# Shaping a minibinder against FlgN

Our target is FlgN from Verrucomicrobiota, or possibly one domain of that protein. The site is mostly helical, with a hydrophobic patch of methionine and isoleucine side chains bordered by lysines and arginines.

Here is the target sequence: MDPAKTEAILREHVRLCSDLHELFIEEGQMMRSSGAPPTEEFLEKKKGFVTVLDKGLELLRKINESGEPVPRGLEPLVKECRDKIMKLMIVDRENERLLLKNSLPPKMKEAYAKVAPGQVARAYGKFAK

And here is our starting minibinder, 92 residues long: MSELGERGGDSVLSKEELEEMLDLIEDMPPETRARFLQFFAETLPPRNPAAKKIKKLRRKYKRGEISKEEYQKKVSEVGIKYFKEEIEELSQ

A model of the two together, with the target as the first chain:
Amino acid sequence: MDPAKTEAILREHVRLCSDLHELFIEEGQMMRSSGAPPTEEFLEKKKGFVTVLDKGLELLRKINESGEPVPRGLEPLVKECRDKIMKLMIVDRENERLLLKNSLPPKMKEAYAKVAPGQVARAYGKFAK
Amino acid sequence: MSELGERGGDSVLSKEELEEMLDLIEDMPPETRARFLQFFAETLPPRNPAAKKIKKLRRKYKRGEISKEEYQKKVSEVGIKYFKEEIEELSQ
Repeated sequence: MDPAKTEAILREHVRLCSDLHELFIEEGQMMRSSGAPPTEEFLEKKKGFVTVLDKGLELLRKINESGEPVPRGLEPLVKECRDKIMKLMIVDRENERLLLKNSLPPKMKEAYAKVAPGQVARAYGKFAK
Repeated sequence: MSELGERGGDSVLSKEELEEMLDLIEDMPPETRARFLQFFAETLPPRNPAAKKIKKLRRKYKRGEISKEEYQKKVSEVGIKYFKEEIEELSQ
């Protein structure tokens, strides 16, 4: 794999994860201040970012399965990407807890309580196969 | 970079964030937990003891040498131990 191309893709993925983190923080702030669920426009924007995250996770999976060692200069970038994803999972879980407290119908609260944490965690489970 | 093994995996997460991740992992259904921990281990340095153990467990499971339930249980044990050790190290 071309190291320069791999670095560019990883840096873009890290930037997108940072943007998602800000978006998820904004989601939580809106729910806390308004007591209402996120707007449809916000959810559509979030869905677009999650799609980009899924593609980045697939890239990371392909790199790992190739069997080639990550170039030494790129190891910190892979670590940063992984850690930003974990931070997203934490914030996403907090937002789902807020949604449950503030606005979920009783049926949806039951489903949430029985299901694995958030969209980010489910995306990881899907791609870990 | 050679000292990565000494820090238990180079996490940039705070102690509080690691504790929240452990809680999140423990709340996952077993299949989801094993999938996440398998993916997480694959992003660790190859020399990491937890990464080695989880990679071996996946190979055994794919070859039919251990059951799905045994794989999920053992991956969870190794992954949870890894996070607890990271938290303990940051508490020093």

The binder's first helix lays Met21 and Leu24 across the patch, formed by target Met86, Met89 and Ile90, while its acidic residues pair with target Arg93 and Arg97. The second helix brings phenylalanines against target Met86 and Tyr124, and the opening loop runs past target Lys79, Asp83 and Lys87.

Every structure and every change in binding we discuss comes from a model's assessment of the interface, and none is measured.

## Leucine 13 to valine and phenylalanine 40 to valine

We begin with smaller side chains in place of binder Leu13, which touches target Met86 and Lys87, and binder Phe40, which touches target Arg82 and Met86.

Computed binding goes up, and both substitutions stay. The binder shifts: its Val13 now meets target Asp83, its Val40 keeps Met86, and its Met21 and Thr43 reach target Met89 and Val78, respectively. Binder Val12 gains a backbone hydrogen bond to target Lys87. Less bulk may let the binder settle differently, though we cannot credit either substitution alone.

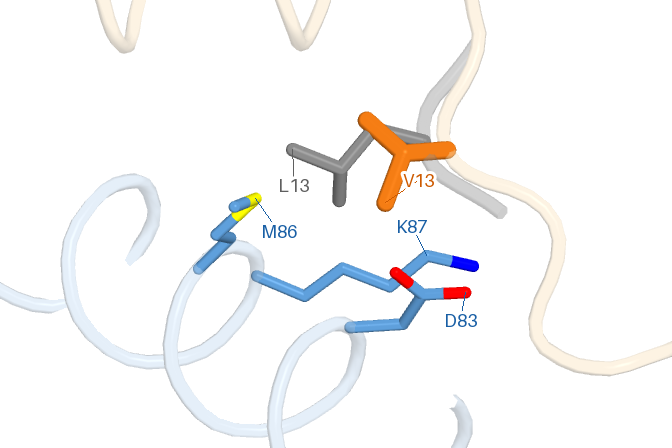
Leucine 13 to valine, with the old side chain gray, the new one orange, and target Asp83, Met86 and Lys87 blue. Dashes in these pictures mark polar contacts in a single prediction; the text counts only contacts that most of the models share.

## Methionine 21 to alanine and arginine 35 to glutamate

Binder Met21 now spans target Met86, Met89 and Ile90, while Arg35, on the binder's second helix, rests against target Ala128.

This candidate ranks far lower than the best design so far, and it cannot be placed reliably on the target. Alanine plausibly leaves a hollow over the hydrophobic patch, but the charge reversal prevents a clean explanation.

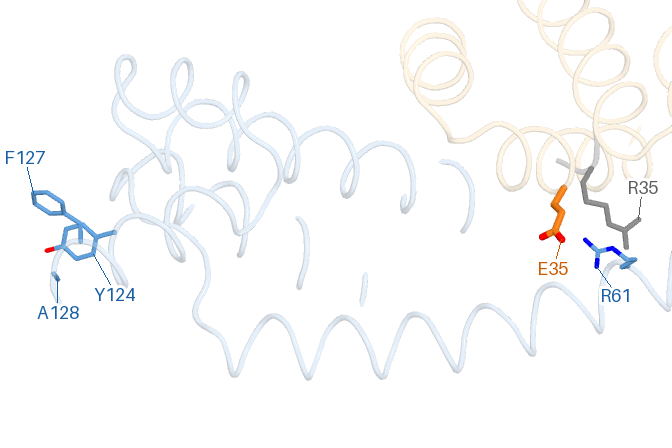
Arginine 35 to glutamate, with target Arg61, Tyr124, Phe127 and Ala128.

## Leucine 24 to phenylalanine and arginine 58 to lysine

Binder Leu24 sits against target Met89 and Arg93. Arg58, on the binder's third helix, only grazes target Asn64 and Glu65.

Predicted affinity is far lower, with no trustworthy arrangement to inspect. An aromatic ring may crowd position 24, although the lysine could also contribute.

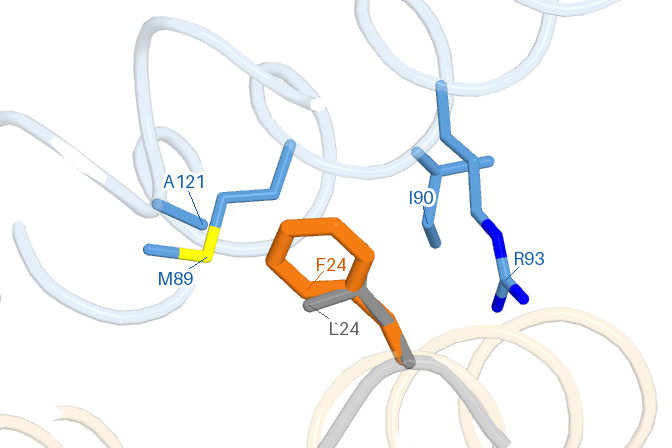
Leucine 24 to phenylalanine, overlaid on the earlier pose beside target Met89, Ile90 and Arg93.

## Threonine 32 to arginine

On the binder's second helix, Thr32 makes only glancing contact with target Ala121.

With arginine there, computed binding goes down. The new side chain finds no steady partner, and binder Phe36 and Phe39 both lose target Tyr124, although Phe39 picks up target Leu57. The cost may come from disturbing that aromatic packing.

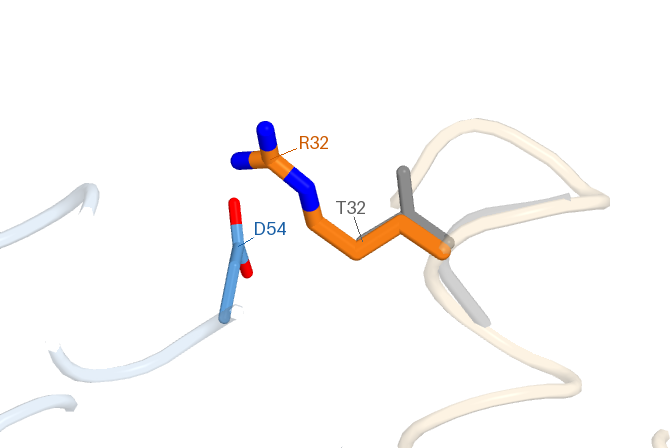
Threonine 32 to arginine, with target Asp54 and the old binder overlaid on the new pose.

## Valine 13 to alanine and leucine 24 to methionine

Here we trim binder Val13, which touches target Asp83, and put a more flexible chain at binder Leu24, beside target Met89 and Arg93.

The pair ranks far lower, and its placement is too uncertain for us to read contacts. Lost loop packing, a looser fit on the patch, or both could be responsible.

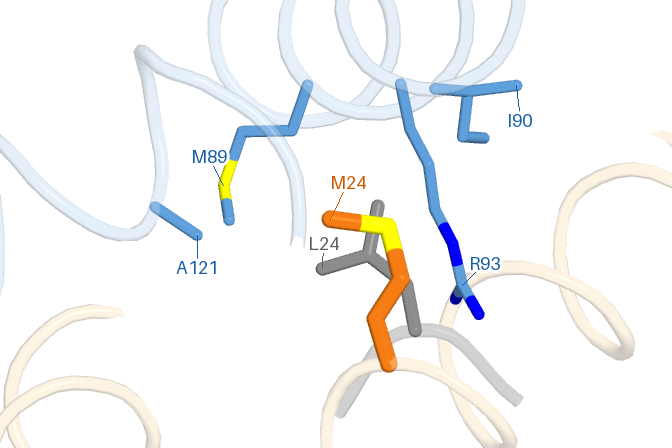
Leucine 24 to methionine, with target Met89, Ile90 and Arg93.

## Aspartate 10 to asparagine and glutamate 17 to proline

Asp10, in the binder's loop, just brushes target Lys87. Glu17, in its first helix, lies against target Lys87 and Ile90.

Computed binding drops sharply, and no dependable complex emerges. Proline lacks the backbone hydrogen that a helix normally uses, which makes it a suspect, but this candidate also removes negative charge near a lysine.

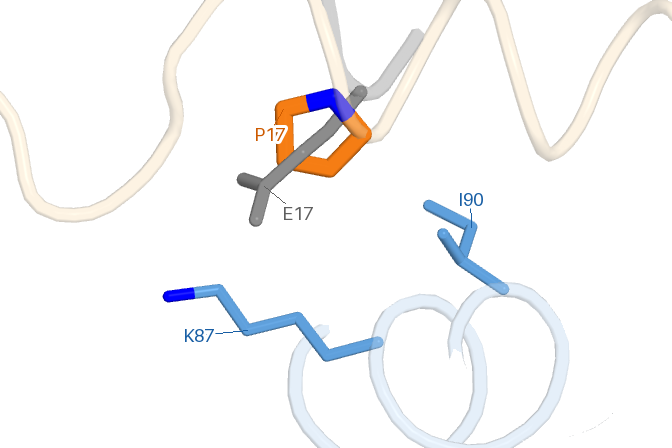
Glutamate 17 to proline, overlaid on the earlier pose beside target Lys87 and Ile90.

## Glutamate 17 to alanine

Now binder Glu17 changes alone, at the same spot against target Lys87 and Ile90.

Again predicted affinity is far lower, with no reliable placement. Alanine suits helices, so the loss points to the glutamate side chain itself, probably both its reach and its charge.

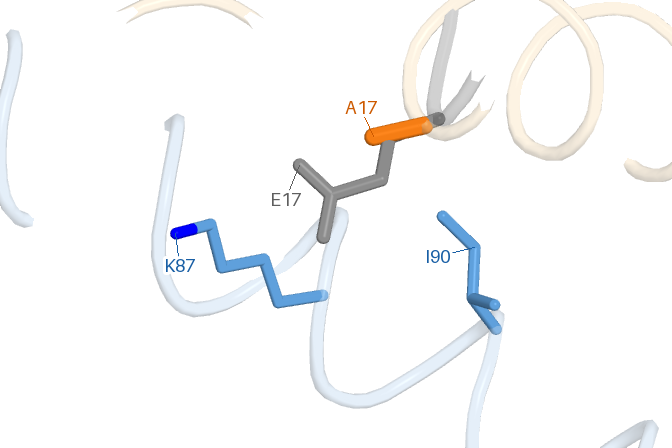
Glutamate 17 to alanine, overlaid on the earlier pose beside target Lys87 and Ile90.

## Aspartate 10 to glutamate and phenylalanine 36 to isoleucine

This candidate lengthens binder Asp10, at the fringe of target Lys87, and replaces binder Phe36, which contacts target Met89 and Tyr124.

It ranks far lower, and the model cannot settle on a complex. Isoleucine may fail to cover the surface that the flat ring covers, though the loop substitution could share the blame.

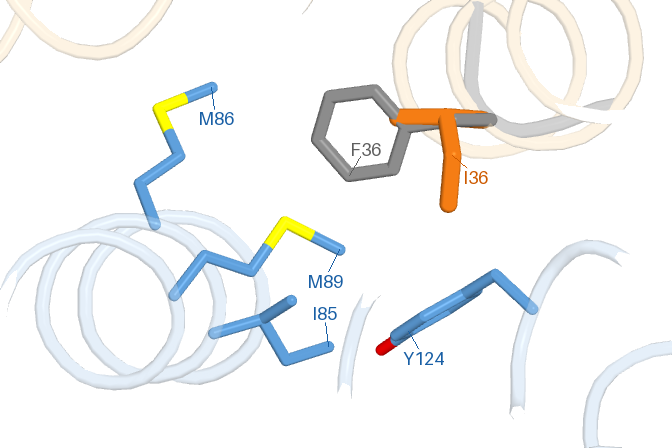
Phenylalanine 36 to isoleucine, with target Ile85, Met86, Met89 and Tyr124.

## Leucine 24 to isoleucine

We return to binder Leu24, against target Met89 and Arg93, and simply move the branch in its side chain.

Predicted affinity is higher, and isoleucine joins the best design so far. It keeps those contacts and adds target Ile90. Phenylalanine and methionine here both belong to much lower-ranked pairs, so a compact, branched shape seems to matter beyond hydrophobicity.

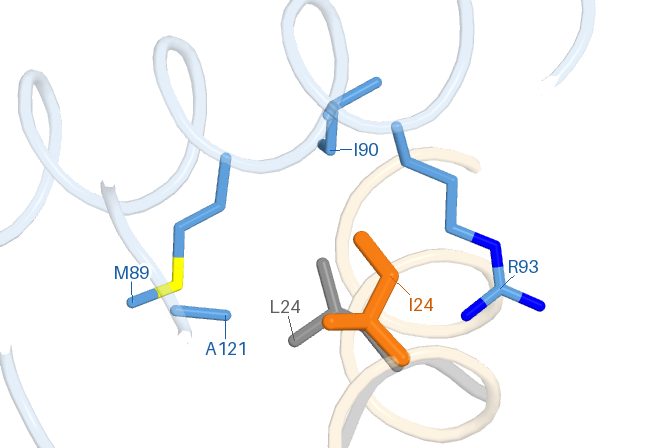
Leucine 24 to isoleucine, with target Met89, Ile90 and Arg93.

## Glutamate 20 to proline

One helical turn away, binder Glu20 leans on target Ile90 and forms salt bridges with target Arg93 and Arg97.

Computed binding goes down steeply. Proline still touches Ile90, but the salt bridges vanish, and the binder's opening loop loses contacts with target Arg82 and Lys87. Lost charge and a strained helix are both plausible causes.

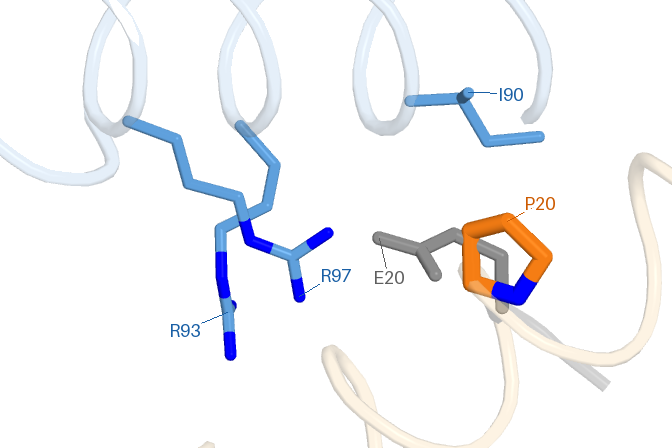
Glutamate 20 to proline, with target Ile90, Arg93 and Arg97.

## Phenylalanine 36 to leucine and phenylalanine 39 to threonine

Binder Phe36 touches target Met89 and Tyr124, and binder Phe39 touches target Arg82, Ile85 and Tyr124.

Without these rings, the candidate ranks far lower and has no credible docked position. Smaller side chains probably leave this surface poorly filled, but we cannot say which ring matters more.

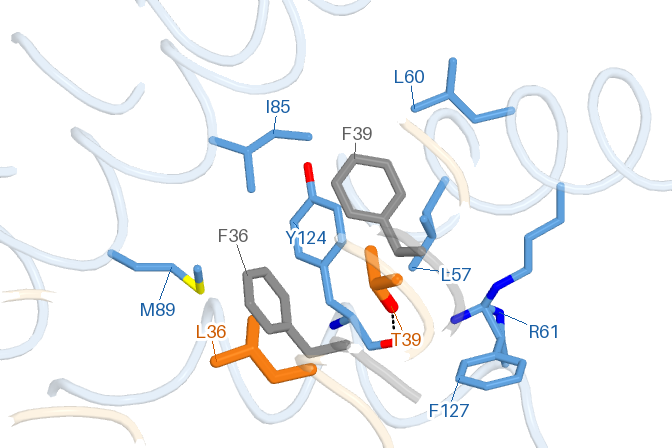
Phenylalanine 36 to leucine and phenylalanine 39 to threonine, with target Ile85, Met89, Tyr124 and Phe127.

## Glutamate 42 to serine

Farther along the second helix, binder Glu42 rests on target Asn64.

Predicted affinity is about the same, so we keep glutamate. Serine hardly reaches Asn64. Binder Thr43 also loses a backbone hydrogen bond to target Arg82, and binder Arg58 its salt bridge to target Glu65, suggesting that these contacts count for little.

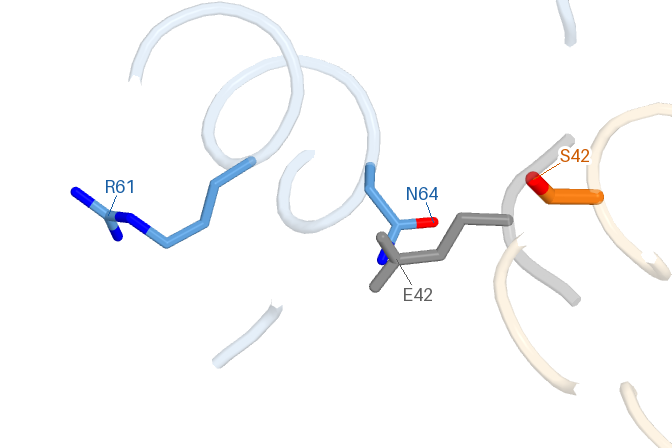
Glutamate 42 to serine, with target Arg61 and Asn64.

## Valine 13 to arginine

Binder Val13 touches target Asp83, so this substitution puts a positive charge near an acid.

Computed binding falls a long way. Arginine only skims Asp83, with no salt bridge. The binder shifts, and its loop gives up contacts with target Arg82 and Lys87, despite a new one with target Met86. A long, charged chain may not fit where valine does.

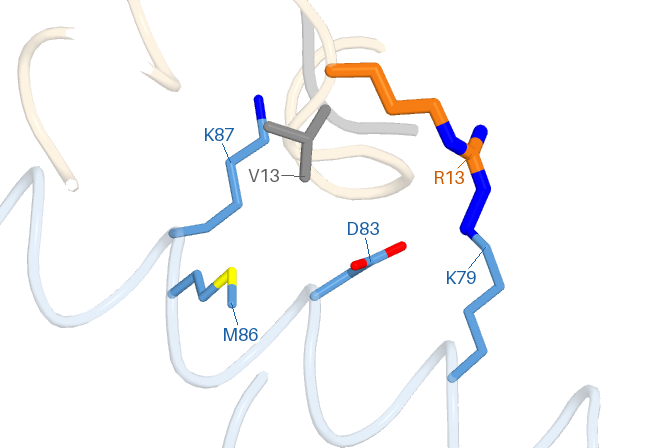
Valine 13 to arginine, with target Lys79, Asp83, Met86 and Lys87.

## Serine 11 to glutamate and arginine 58 to tyrosine

Binder Ser11 lightly touches target Asp83 and Lys87. Binder Arg58 pairs with target Glu65 but also sits near the positive target Arg61.

The ranking is essentially unchanged, and neither substitution stays. Glutamate only brushes Lys87, and tyrosine has no stable contact. Losing an attraction and a repulsion together may roughly cancel out.

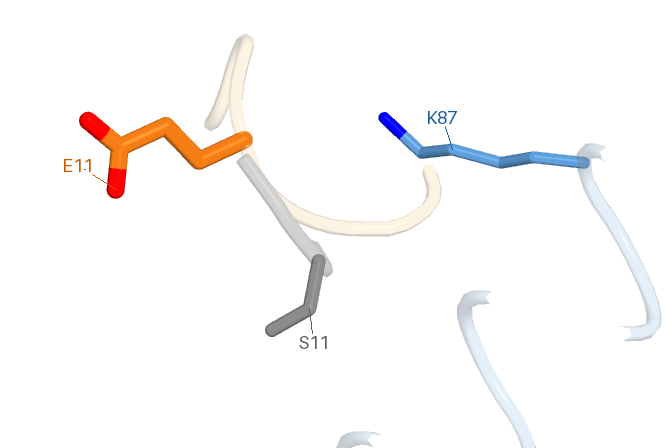
Serine 11 to glutamate, with target Lys87 and the old binder overlaid on the new pose.

## Serine 11 to aspartate and aspartate 23 to threonine

We change binder Ser11 again, at the edge of target Asp83 and Lys87, along with binder Asp23, which forms salt bridges with target Arg93 and Arg97.

Computed binding holds about level, and the best design so far stands. The new aspartate stays peripheral, while threonine merely grazes Arg93. The lost bridges look dispensable, perhaps because binder Glu20 serves the same arginines.

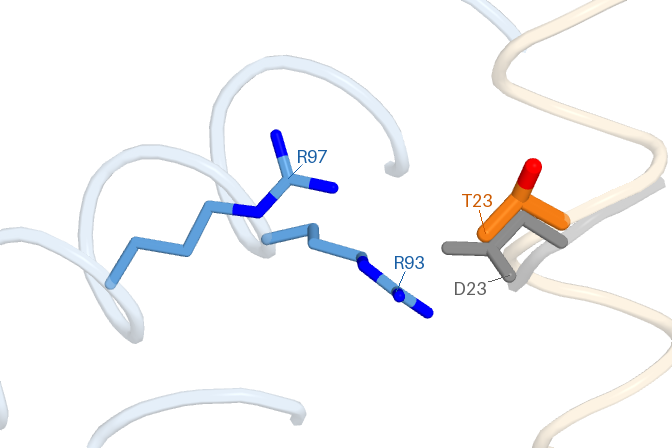
Aspartate 23 to threonine, with target Arg93 and Arg97.

## Leucine 4 to tyrosine and serine 11 to glutamate

In the binder's opening loop, Leu4 lies against target Arg82, while Ser11 skims target Asp83 and Lys87.

This combination ranks lower. Glutamate makes a salt bridge with Lys87, but tyrosine finds no lasting contact, the loop's backbone hydrogen bonds to Arg82 and Lys87 disappear, and binder Phe36 leaves target Tyr124. Those losses appear to outweigh the new charge pair.

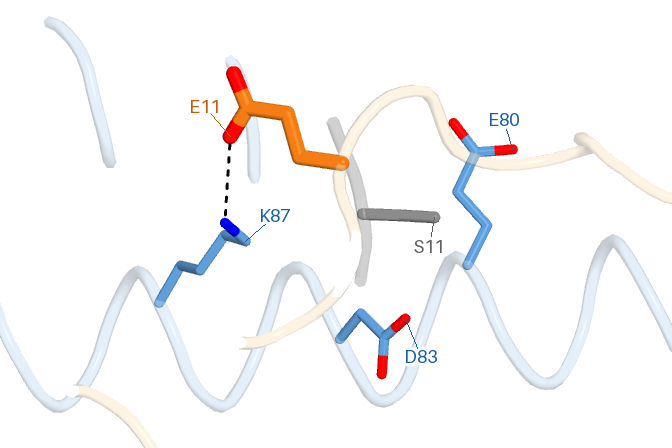
Serine 11 to glutamate, with target Glu80, Asp83 and Lys87.

## Serine 11 to glutamate and phenylalanine 83 to tryptophan

The same substitution at binder Ser11, near target Asp83 and Lys87, now accompanies a larger ring at binder Phe83, which touches target Met86 from the fourth helix.

Predicted affinity is lower. Tryptophan keeps Met86 and glutamate pairs with Lys87, yet the loop again loses contacts with target Arg82 and its backbone bond to Lys87. Since the glutamate also appears in a neutral candidate, its effect may depend on the accompanying substitution.

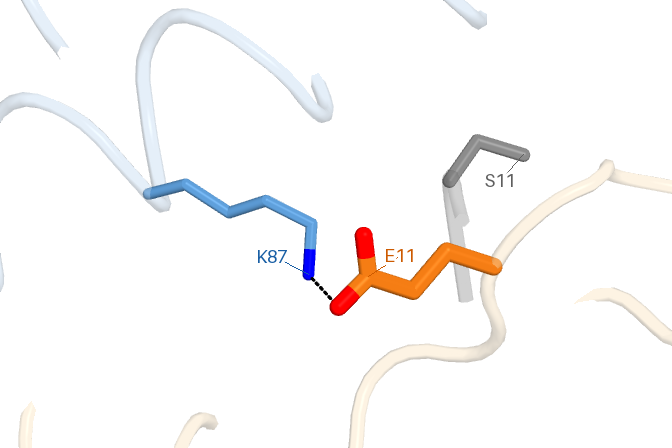
Serine 11 to glutamate beside target Lys87, with the old binder superimposed on the new pose.

## Valine 12 to aspartate and arginine 35 to aspartate

Binder Val12 makes a backbone hydrogen bond to target Lys87, and binder Arg35 now rests against target Phe127.

Computed binding goes up, and we keep both. Binder Asp12 preserves the backbone bond and adds a salt bridge to target Lys79, despite the nearby negative target Asp83. Binder Asp35 meets target Gly125 and Ala128 and pairs with target Lys129, as binder Glu31 now does too.

Better charge matching is a likely reason, though neither substitution is tested alone. Recall that glutamate at binder position 35 ranks far lower alongside alanine at 21, so an acid here is no guarantee.

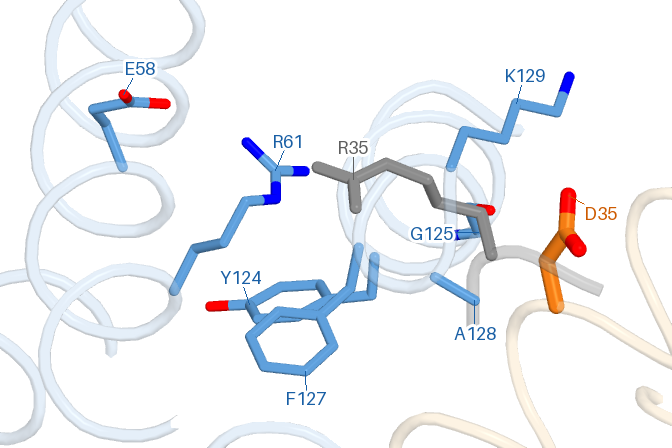
Arginine 35 to aspartate, with target Gly125, Phe127, Ala128 and Lys129.

## What this target wants from a binder

That candidate is the best overall, and it ranks far higher than the start. It carries valine 12 to aspartate, leucine 13 to valine, leucine 24 to isoleucine, arginine 35 to aspartate and phenylalanine 40 to valine.

Here is its sequence: MSELGERGGDSDVSKEELEEMLDIIEDMPPETRADFLQFVAETLPPRNPAAKKIKKLRRKYKRGEISKEEYQKKVSEVGIKYFKEEIEELSQ

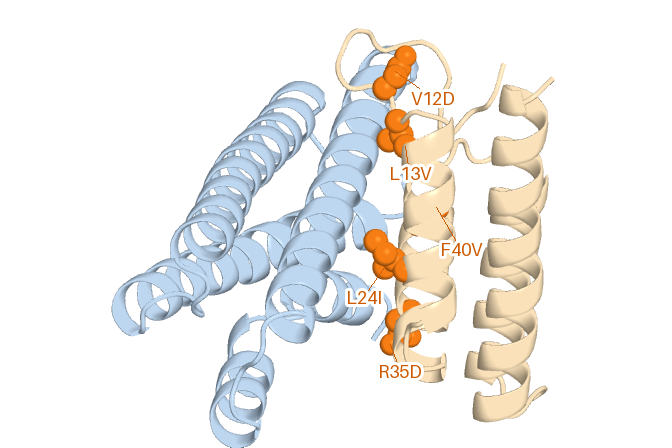
The whole final complex, with the target pale blue, the binder pale orange, and side chains that differ from the start as orange spheres.

The predictions favor a closely fitted hydrophobic center. Binder Met21 and a compact, branched Ile24 cover the patch of target Met86, Met89 and Ile90, while aromatic rings at binder positions 36 and 39 meet target Tyr124. Valines at binder positions 13 and 40 are favored as a pair.

Around that center, they favor acids facing the target's positive rim: binder Glu17 at target Lys87, binder Glu20 at target Arg97, and, together, binder Asp12 and Asp35 at target Lys79 and Lys129. Binder positions 23, 42 and 58 appear more tolerant.

They disfavor proline in the binder's first helix, trimming its Glu17, and arginine at its positions 13 or 32. Paired substitutions also caution against shrinking its Met21 or replacing its Phe36 and Phe39. Finally, a new salt bridge is not predicted to pay when the opening loop loses its existing hold on target Arg82 and Lys87.